# Fitting a nanobody to a PucR helix-turn-helix domain

A tryptophan projected from a helix of the target, its broad indole ring surrounded by aliphatic side chains. The target was a PucR C-terminal helix-turn-helix domain-containing protein from Actinomycetes, possibly a single domain of it, and the binder was a nanobody. Every structure and outcome described here was computed, and none was measured.

Target sequence: MAAQDERRDAQLLATLRAWLGSGFSVAQTAKALTVHVNTVGQRLARIEKLTARDLRLANTRLDLQLALHVWDILQVQTP

Starting nanobody: DVQLVESGGGLVQPGGSLRLSCAASESLSSIFLMAWYRQGPGEQRELVAVILSSGSAKYADSVKGRFTISRDNAKNMVYLLMSNLRPEDTAVYYCNRTPDDPWGQGTQVTVSS

Co-folded model of the target and the binder:
Amino acid sequence: MAAQDERRDAQLLATLRAWLGSGFSVAQTAKALTVHVNTVGQRLARIEKLTARDLRLANTRLDLQLALHVWDILQVQTP
Amino acid sequence: DVQLVESGGGLVQPGGSLRLSCAASESLSSIFLMAWYRQGPGEQRELVAVILSSGSAKYADSVKGRFTISRDNAKNMVYLLMSNLRPEDTAVYYCNRTPDDPWGQGTQVTVSS
């Protein structure tokens, strides 16, 4: 249960990172992650649902880039 | 702009516990990440804990296992439960989304025997 939730969150974050880094390209994101474009689309839609934000808006994209930066500052912790 | 107000600080003995609160001026459901920072005397502000809207959290090494960040979207609150407090945890604690946003006044935590 908790480990599966962490894996799901990691997949969402990896997808978001690749999508933002590719200039918002679903096709390049799918290629980078070795998943189908439909999977990328489903993960991006889940991020929209979790944030209640529209990913097409520039201010949303900027806010998510800044949030990932803060998230990445902390070192990976061992259990 | 989102306005954030910290509270819950105080004087506590080593080994004690405190729960800090962060009240947000707008809905937390629209805020992907919330974080707690702290600044000790003469030190730079440091990141302590972060939490995503999903509930996933990360912690600085210095507080892992002792601090728990949580969020209550219904109440527009973010919390930091601090346990087993040490003198080195003495600092002004701040909540924020990113370092680029305006900082509040913070809440002082003093751990002293």

Numbering is sequential along each chain and follows no antibody scheme. In the starting model, the tryptophan, W71, lay against binder residues L33, V50, L52 and K58. Binder F32 reached a neighbouring hydrophobic patch, and binder S54 and S56 formed hydrogen bonds to target D9. Each variant was made from the best design so far, called the incumbent, and compared with it.

## The CDR2 lysine and the CDR1 phenylalanine

The first mutation, K58L, replaced a CDR2 lysine that rested against target W71 and L74. The variant ranked worse than the starting design and could not be placed on the target with confidence. Leucine might seem a natural partner for these hydrophobic residues, but the longer, unbranched lysine probably lay across them more easily.

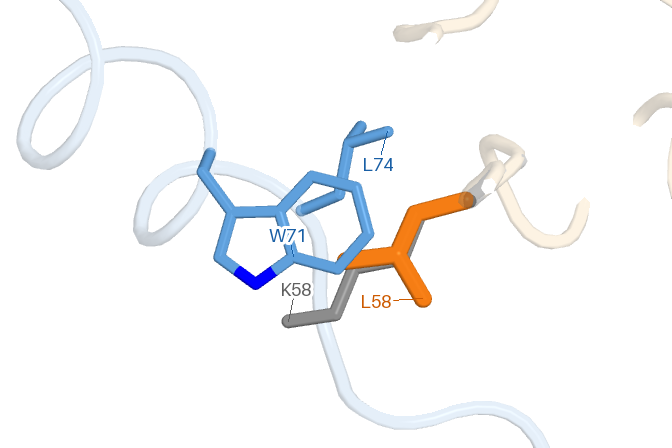
K58L laid onto the earlier design's pose near target W71 and L74, with the old side chain gray, the new one orange and target residues blue. These views use one predicted model apiece and draw its polar contacts as dashes; the text goes by what most predictions agree on, which may be fewer bonds.

K58V exchanged the same lysine, with its contacts to target W71 and L74, for a short, β-branched residue. The predicted effect was strongly negative. No reliable pose emerged, although the result was consistent with a need for reach that hydrophobicity alone could not meet.

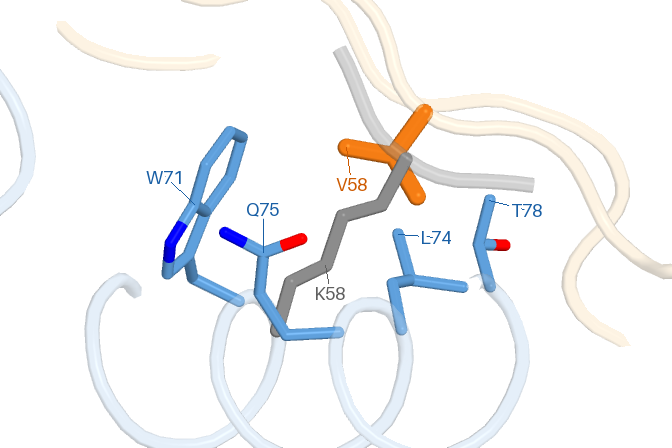
K58V with target W71, L74, Q75 and T78.

In CDR1, F32E substituted a carboxylate for the ring that nestled among target L13, L16, T51, L64 and A67. This variant was predicted to bind far worse. Its placement was uncertain, but burying a charge among largely nonpolar residues would be expected to carry a heavy desolvation cost.

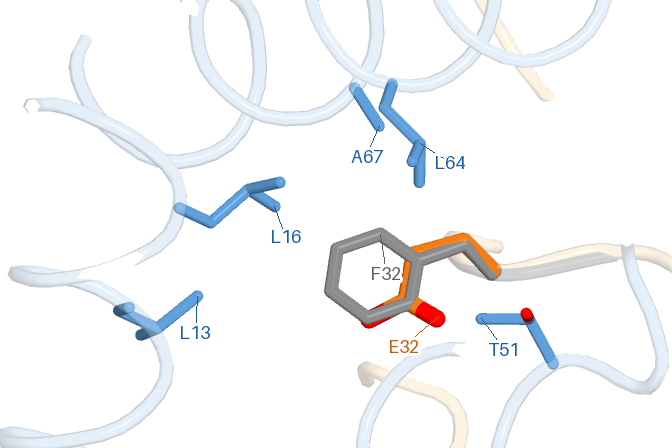
F32E laid onto the earlier pose, with target L13, L16, T51, L64 and A67.

## The margins of CDR3 and CDR2

R97H altered a CDR3 arginine that only grazed target D63 and V70. The mutation was predicted to be neutral and was not retained. Histidine made no persistent contact, and binder P99 took over from T98 in touching target V70. The arginine had apparently contributed little in this design.

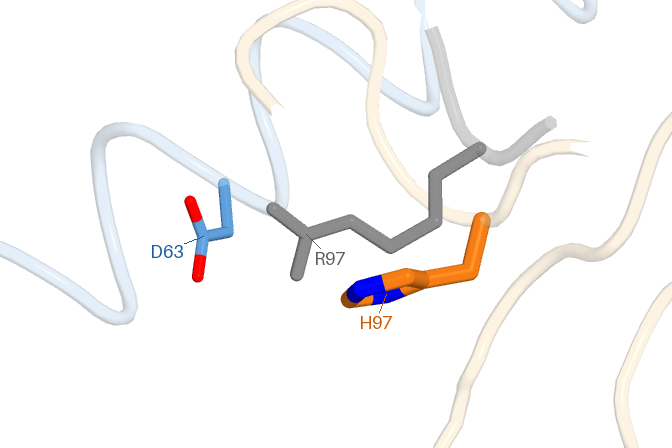
R97H with target D63.

At the end of CDR2, Y59L removed an aromatic ring that had marginal contact with target L74. The ranking was essentially unchanged, so the incumbent stayed. Leucine was just as peripheral, which probably explained the tolerance, and the loss of packing between binder T98 and target V70 had no evident cost.

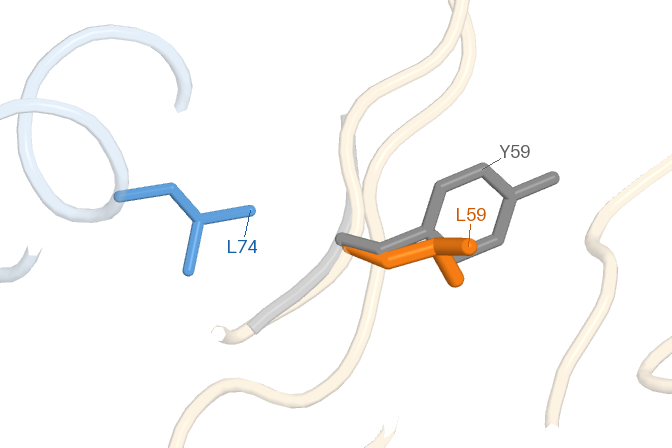
Y59L with target L74.

## The hydrophobic patch and the adjoining CDR2 loop

F32S put a small hydroxyl side chain where phenylalanine had contacted target L13, L16, T51, L64 and A67. It was predicted to diminish binding, and the modelling gave no trustworthy pose. Because serine is uncharged, the result suggested that losing the ring was costly even without the added burden of a carboxylate.

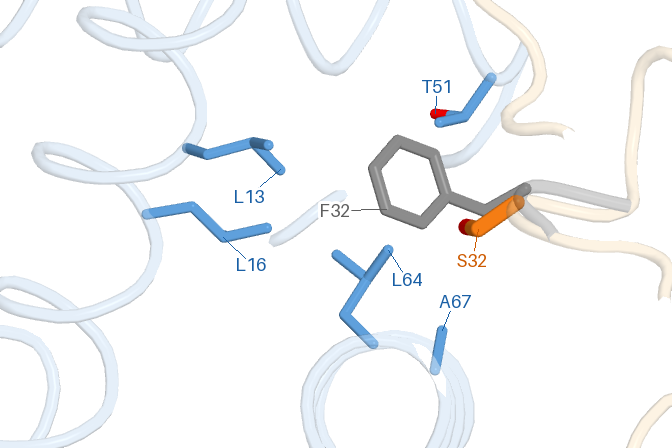
F32S superimposed on the earlier pose, with target L13, L16, T51, L64 and A67.

A57T enlarged a CDR2 alanine at the fringe of target W71. The variant ranked about level with the incumbent and was set aside. Threonine also did no more than brush the indole, so its extra atoms presumably neither helped nor obstructed the fit.

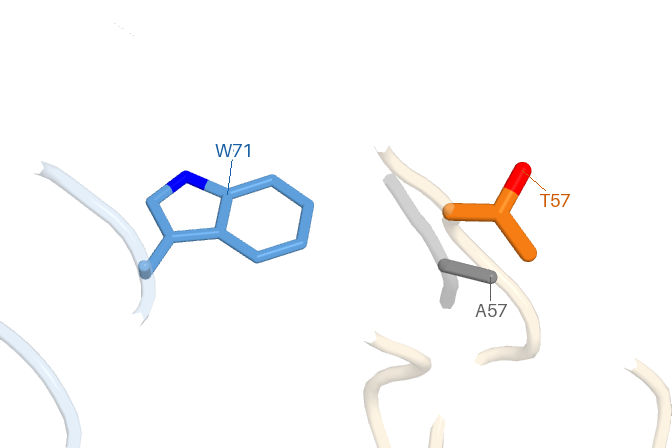
A57T with target W71.

Binder S53 skimmed target L50 and T51, and S53D gave this CDR2 position a negative charge. The predicted effect was negative. With no dependable pose, contacts could not explain the result; one possibility was that the carboxylate lost water without finding a suitable partner.

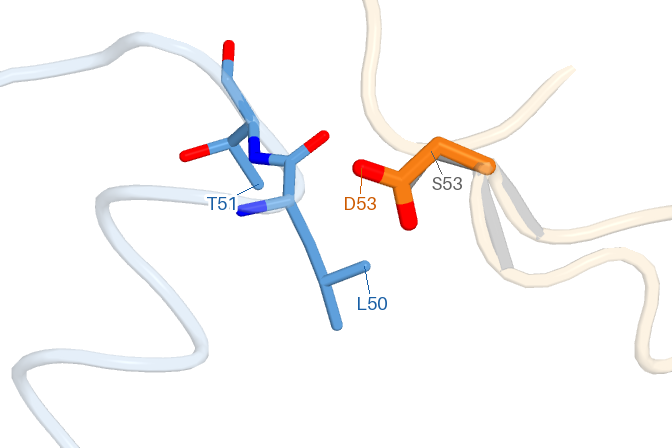
S53D laid onto the earlier pose, with target L50 and T51.

L52F introduced an aromatic ring in place of the CDR2 leucine that lay against target L13 and W71. It ranked worse, leaving the starting design as the incumbent. The arrangement of the complex was uncertain, but phenylalanine may have been too large for a space suited to an aliphatic side chain.

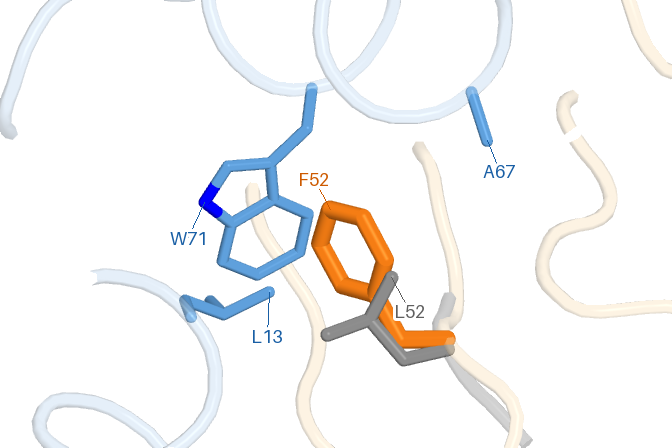
L52F superimposed on the earlier pose, with target L13, A67 and W71.

## The CDR1 rim and the contacts around target L13

S29R lengthened a CDR1 serine that lightly touched target L50, T51 and A52, where a helix gave way to a loop. The mutation was predicted to be beneficial, and this variant became the incumbent. The arginine itself still made only glancing contact, while binder K58 gained a hydrogen bond to the backbone of target L74 and packing against Q77. Local contacts therefore did not explain the gain, which may have reflected a small adjustment of the whole binder.

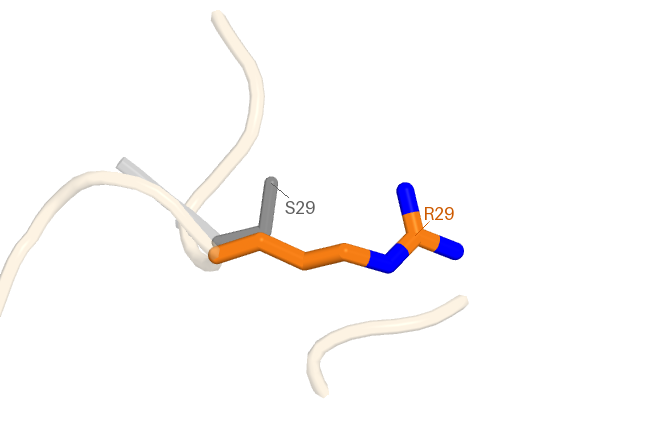
S29R, with no target residue near enough to be drawn.

On this R29 background, L52I moved the branch point of the side chain touching target L13 and W71 without changing its size. It was predicted to boost binding greatly and was carried forward with S29R. Isoleucine kept both partners. Elsewhere, binder R29 settled against target T51 and A52, and binder S53 against target L50, while binder F32 lost contact with target A67. The β-branched shape probably seated the loops more favorably, without the added bulk of phenylalanine.

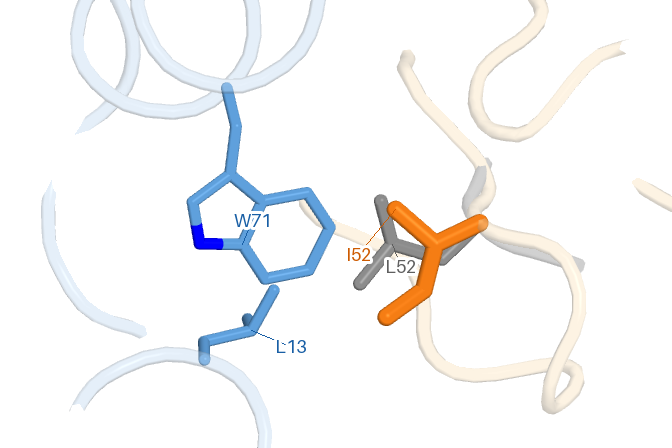
L52I with target L13 and W71.

In the new incumbent, binder F32 contacted target L13, L16, T51 and L64. F32L kept the position hydrophobic but removed the ring. The variant ranked far worse and yielded no convincing pose. Nonpolar character alone seemed insufficient, perhaps because leucine could not cover the patch as a larger, flat ring did.

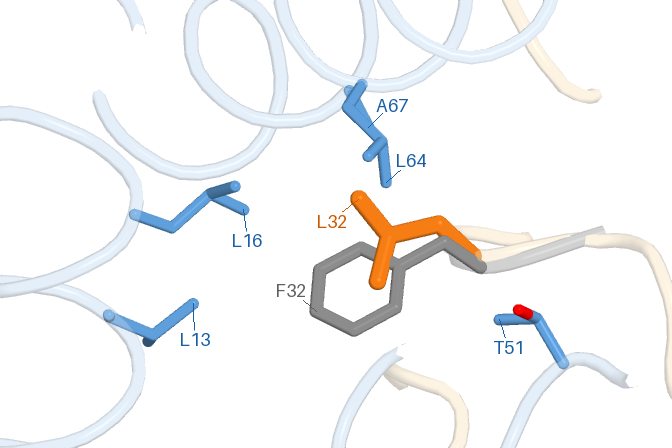
F32L laid onto the earlier pose, with target L13, L16, T51, L64 and A67.

## The target loops beside CDR1 and CDR2

Binder S30 lay against target R53 and formed a backbone hydrogen bond with it; S30E placed an acidic side chain beside that arginine. The predicted effect was strongly negative. Glutamate preserved both contacts but formed no salt bridge. Meanwhile, binder R29 lost its packing against target T51, and binder K58 lost its hydrogen bond to target L74 and its contact with Q77. Accommodating the larger residue may have shifted the binder enough to disturb distant contacts.

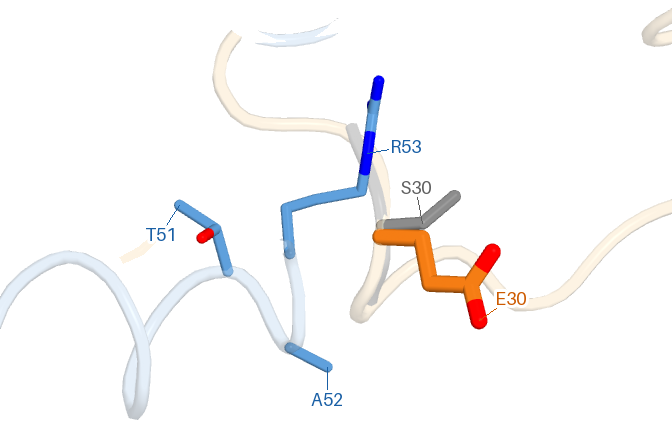
S30E with target T51, A52 and R53.

K58L was then made in the incumbent carrying R29 and I52. Here the lysine formed hydrogen bonds to the backbone of target W71 and L74 and lay along W71, L74, Q75 and Q77. The variant was predicted to bind far worse. It adopted a different pose, with leucine against target A67, L68 and W71. A leucine side chain cannot donate hydrogen bonds, and their loss probably removed an anchor for the earlier orientation.

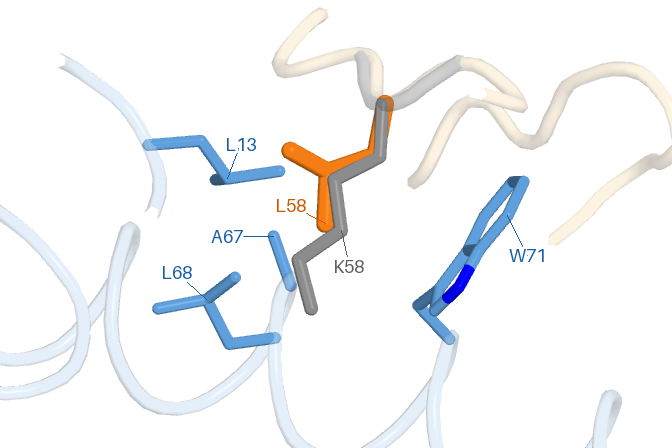
K58L with the old binder laid onto the new pose, showing target L13, A67, L68 and W71.

R29S restored the original serine in place of an arginine that now packed against target T51 and A52 and formed hydrogen bonds to the backbone of K49 and L50. The reversion ranked worse, so R29 stayed. Serine scarcely reached target L50 and T51, binder F32 lost contact with target L16, and binder R97 came near the like charge of target R53. Arginine thus mattered alongside I52 as well, plausibly by reaching the exposed carbonyls at the end of the helix.

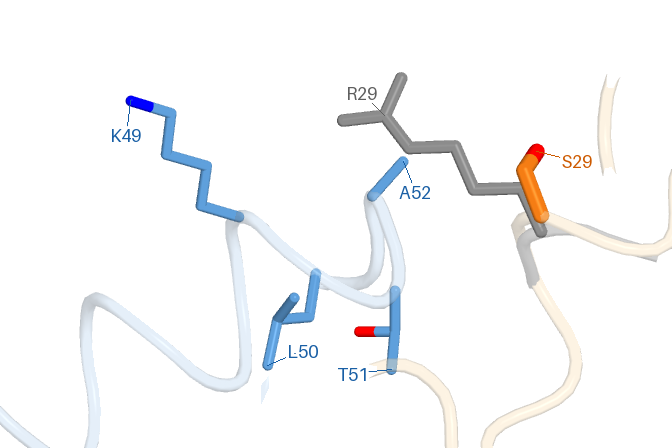
R29S with target K49, L50, T51 and A52.

K58T placed a short polar residue where lysine had bonded to the backbone of target W71 and L74 and extended to Q75 and Q77. The mutation was predicted to be highly deleterious, and no pose was well supported. Threonine can donate a hydrogen bond but presumably fell short. Taken with leucine and valine, it suggested that this position needed both length and a polar tip.

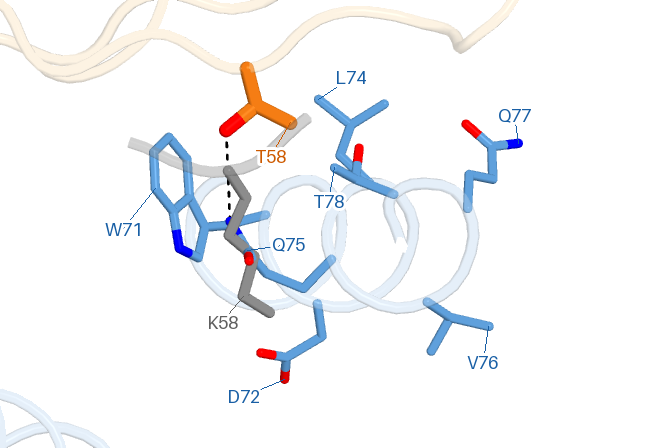
K58T with target W71, D72 and L74 through T78.

## The hydrophobic face and the neighbouring aspartate

F32Y added a hydroxyl to the ring that sat among target L13, L16, T51 and L64. This variant ranked far worse and could not be positioned reliably. The hydroxyl may have crowded the patch or been buried without a partner. Charged, small polar, aliphatic and aromatic replacements had now all ranked below phenylalanine.

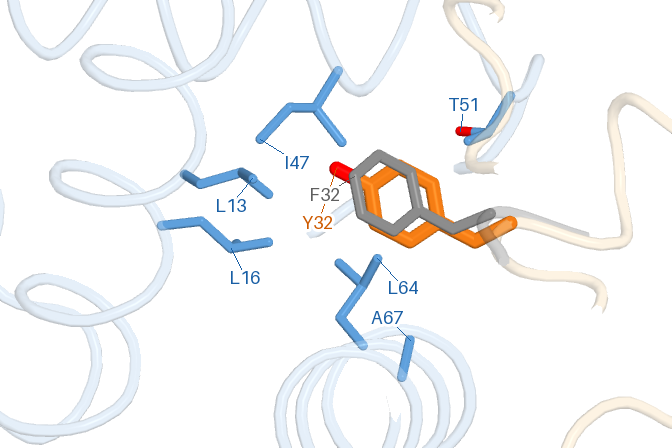
F32Y laid onto the earlier pose, with target L13, L16, I47, T51, L64 and A67.

In CDR2, S56P replaced a serine that touched target D9 and formed a hydrogen bond to it. The mutation was predicted to diminish binding sharply. Proline contacted target D9 and W71, but the hydrogen bond was gone. In CDR1, R29 also lost its packing against target T51 and A52, and S30 its backbone bond to target R53. Either the missing hydroxyl or proline's constraint on the backbone could have been responsible.

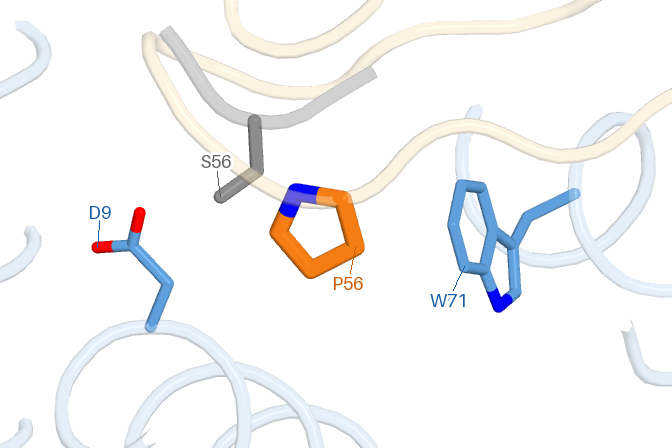
S56P with target D9 and W71.

V50S exchanged the CDR2 valine resting against target W71 and L74 for a smaller, polar residue. The variant ranked far worse, and the incumbent was kept. Serine hardly reached either partner, and packing was lost between binder R29, F32 and S56 and target T51, L16 and D9, respectively. Valine probably supplied a nonpolar support on which the wider fit depended.

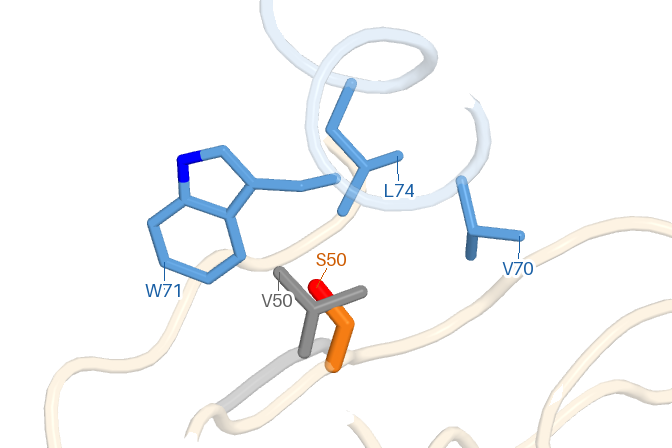
V50S with target V70, W71 and L74.

## The whole interface

The best design overall carried S29R and L52I. It ranked far better than the starting nanobody, and its interface was predicted with confidence.

Final nanobody: DVQLVESGGGLVQPGGSLRLSCAASESLRSIFLMAWYRQGPGEQRELVAVIISSGSAKYADSVKGRFTISRDNAKNMVYLLMSNLRPEDTAVYYCNRTPDDPWGQGTQVTVSS

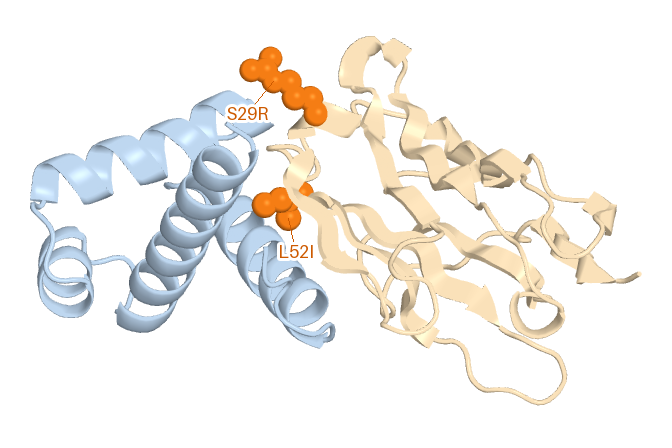
The final complex, with the target pale blue, the binder pale orange and the side chains changed by S29R and L52I shown as orange spheres.

The predictions favored a closely fitted hydrophobic centre on the binder: phenylalanine at position 32 for target L13, L16, T51 and L64, isoleucine at 52 for L13 and W71, and valine at 50 for W71 and L74. Binder L33, L47 and T98 extended this surface around target V70, although no variant tested them.

Around that centre, the models favored long hydrogen-bond donors able to reach the target backbone, namely arginine at binder position 29 and lysine at 58. Serine was preferred to the alternatives tried at 30, 53 and 56, with S56 joining the untested S54 in bonding to target D9. Binder R97 formed a salt bridge with target D63 in the final model, but its value was uncertain, since position 97, like 57 and 59, had tolerated substitution in the starting design.

The changes to avoid, according to these predictions, were replacing the binder's F32, shortening R29 or K58, putting a ring at 52, making 50 small and polar, introducing proline at 56, and adding acidic residues at 30 or 53.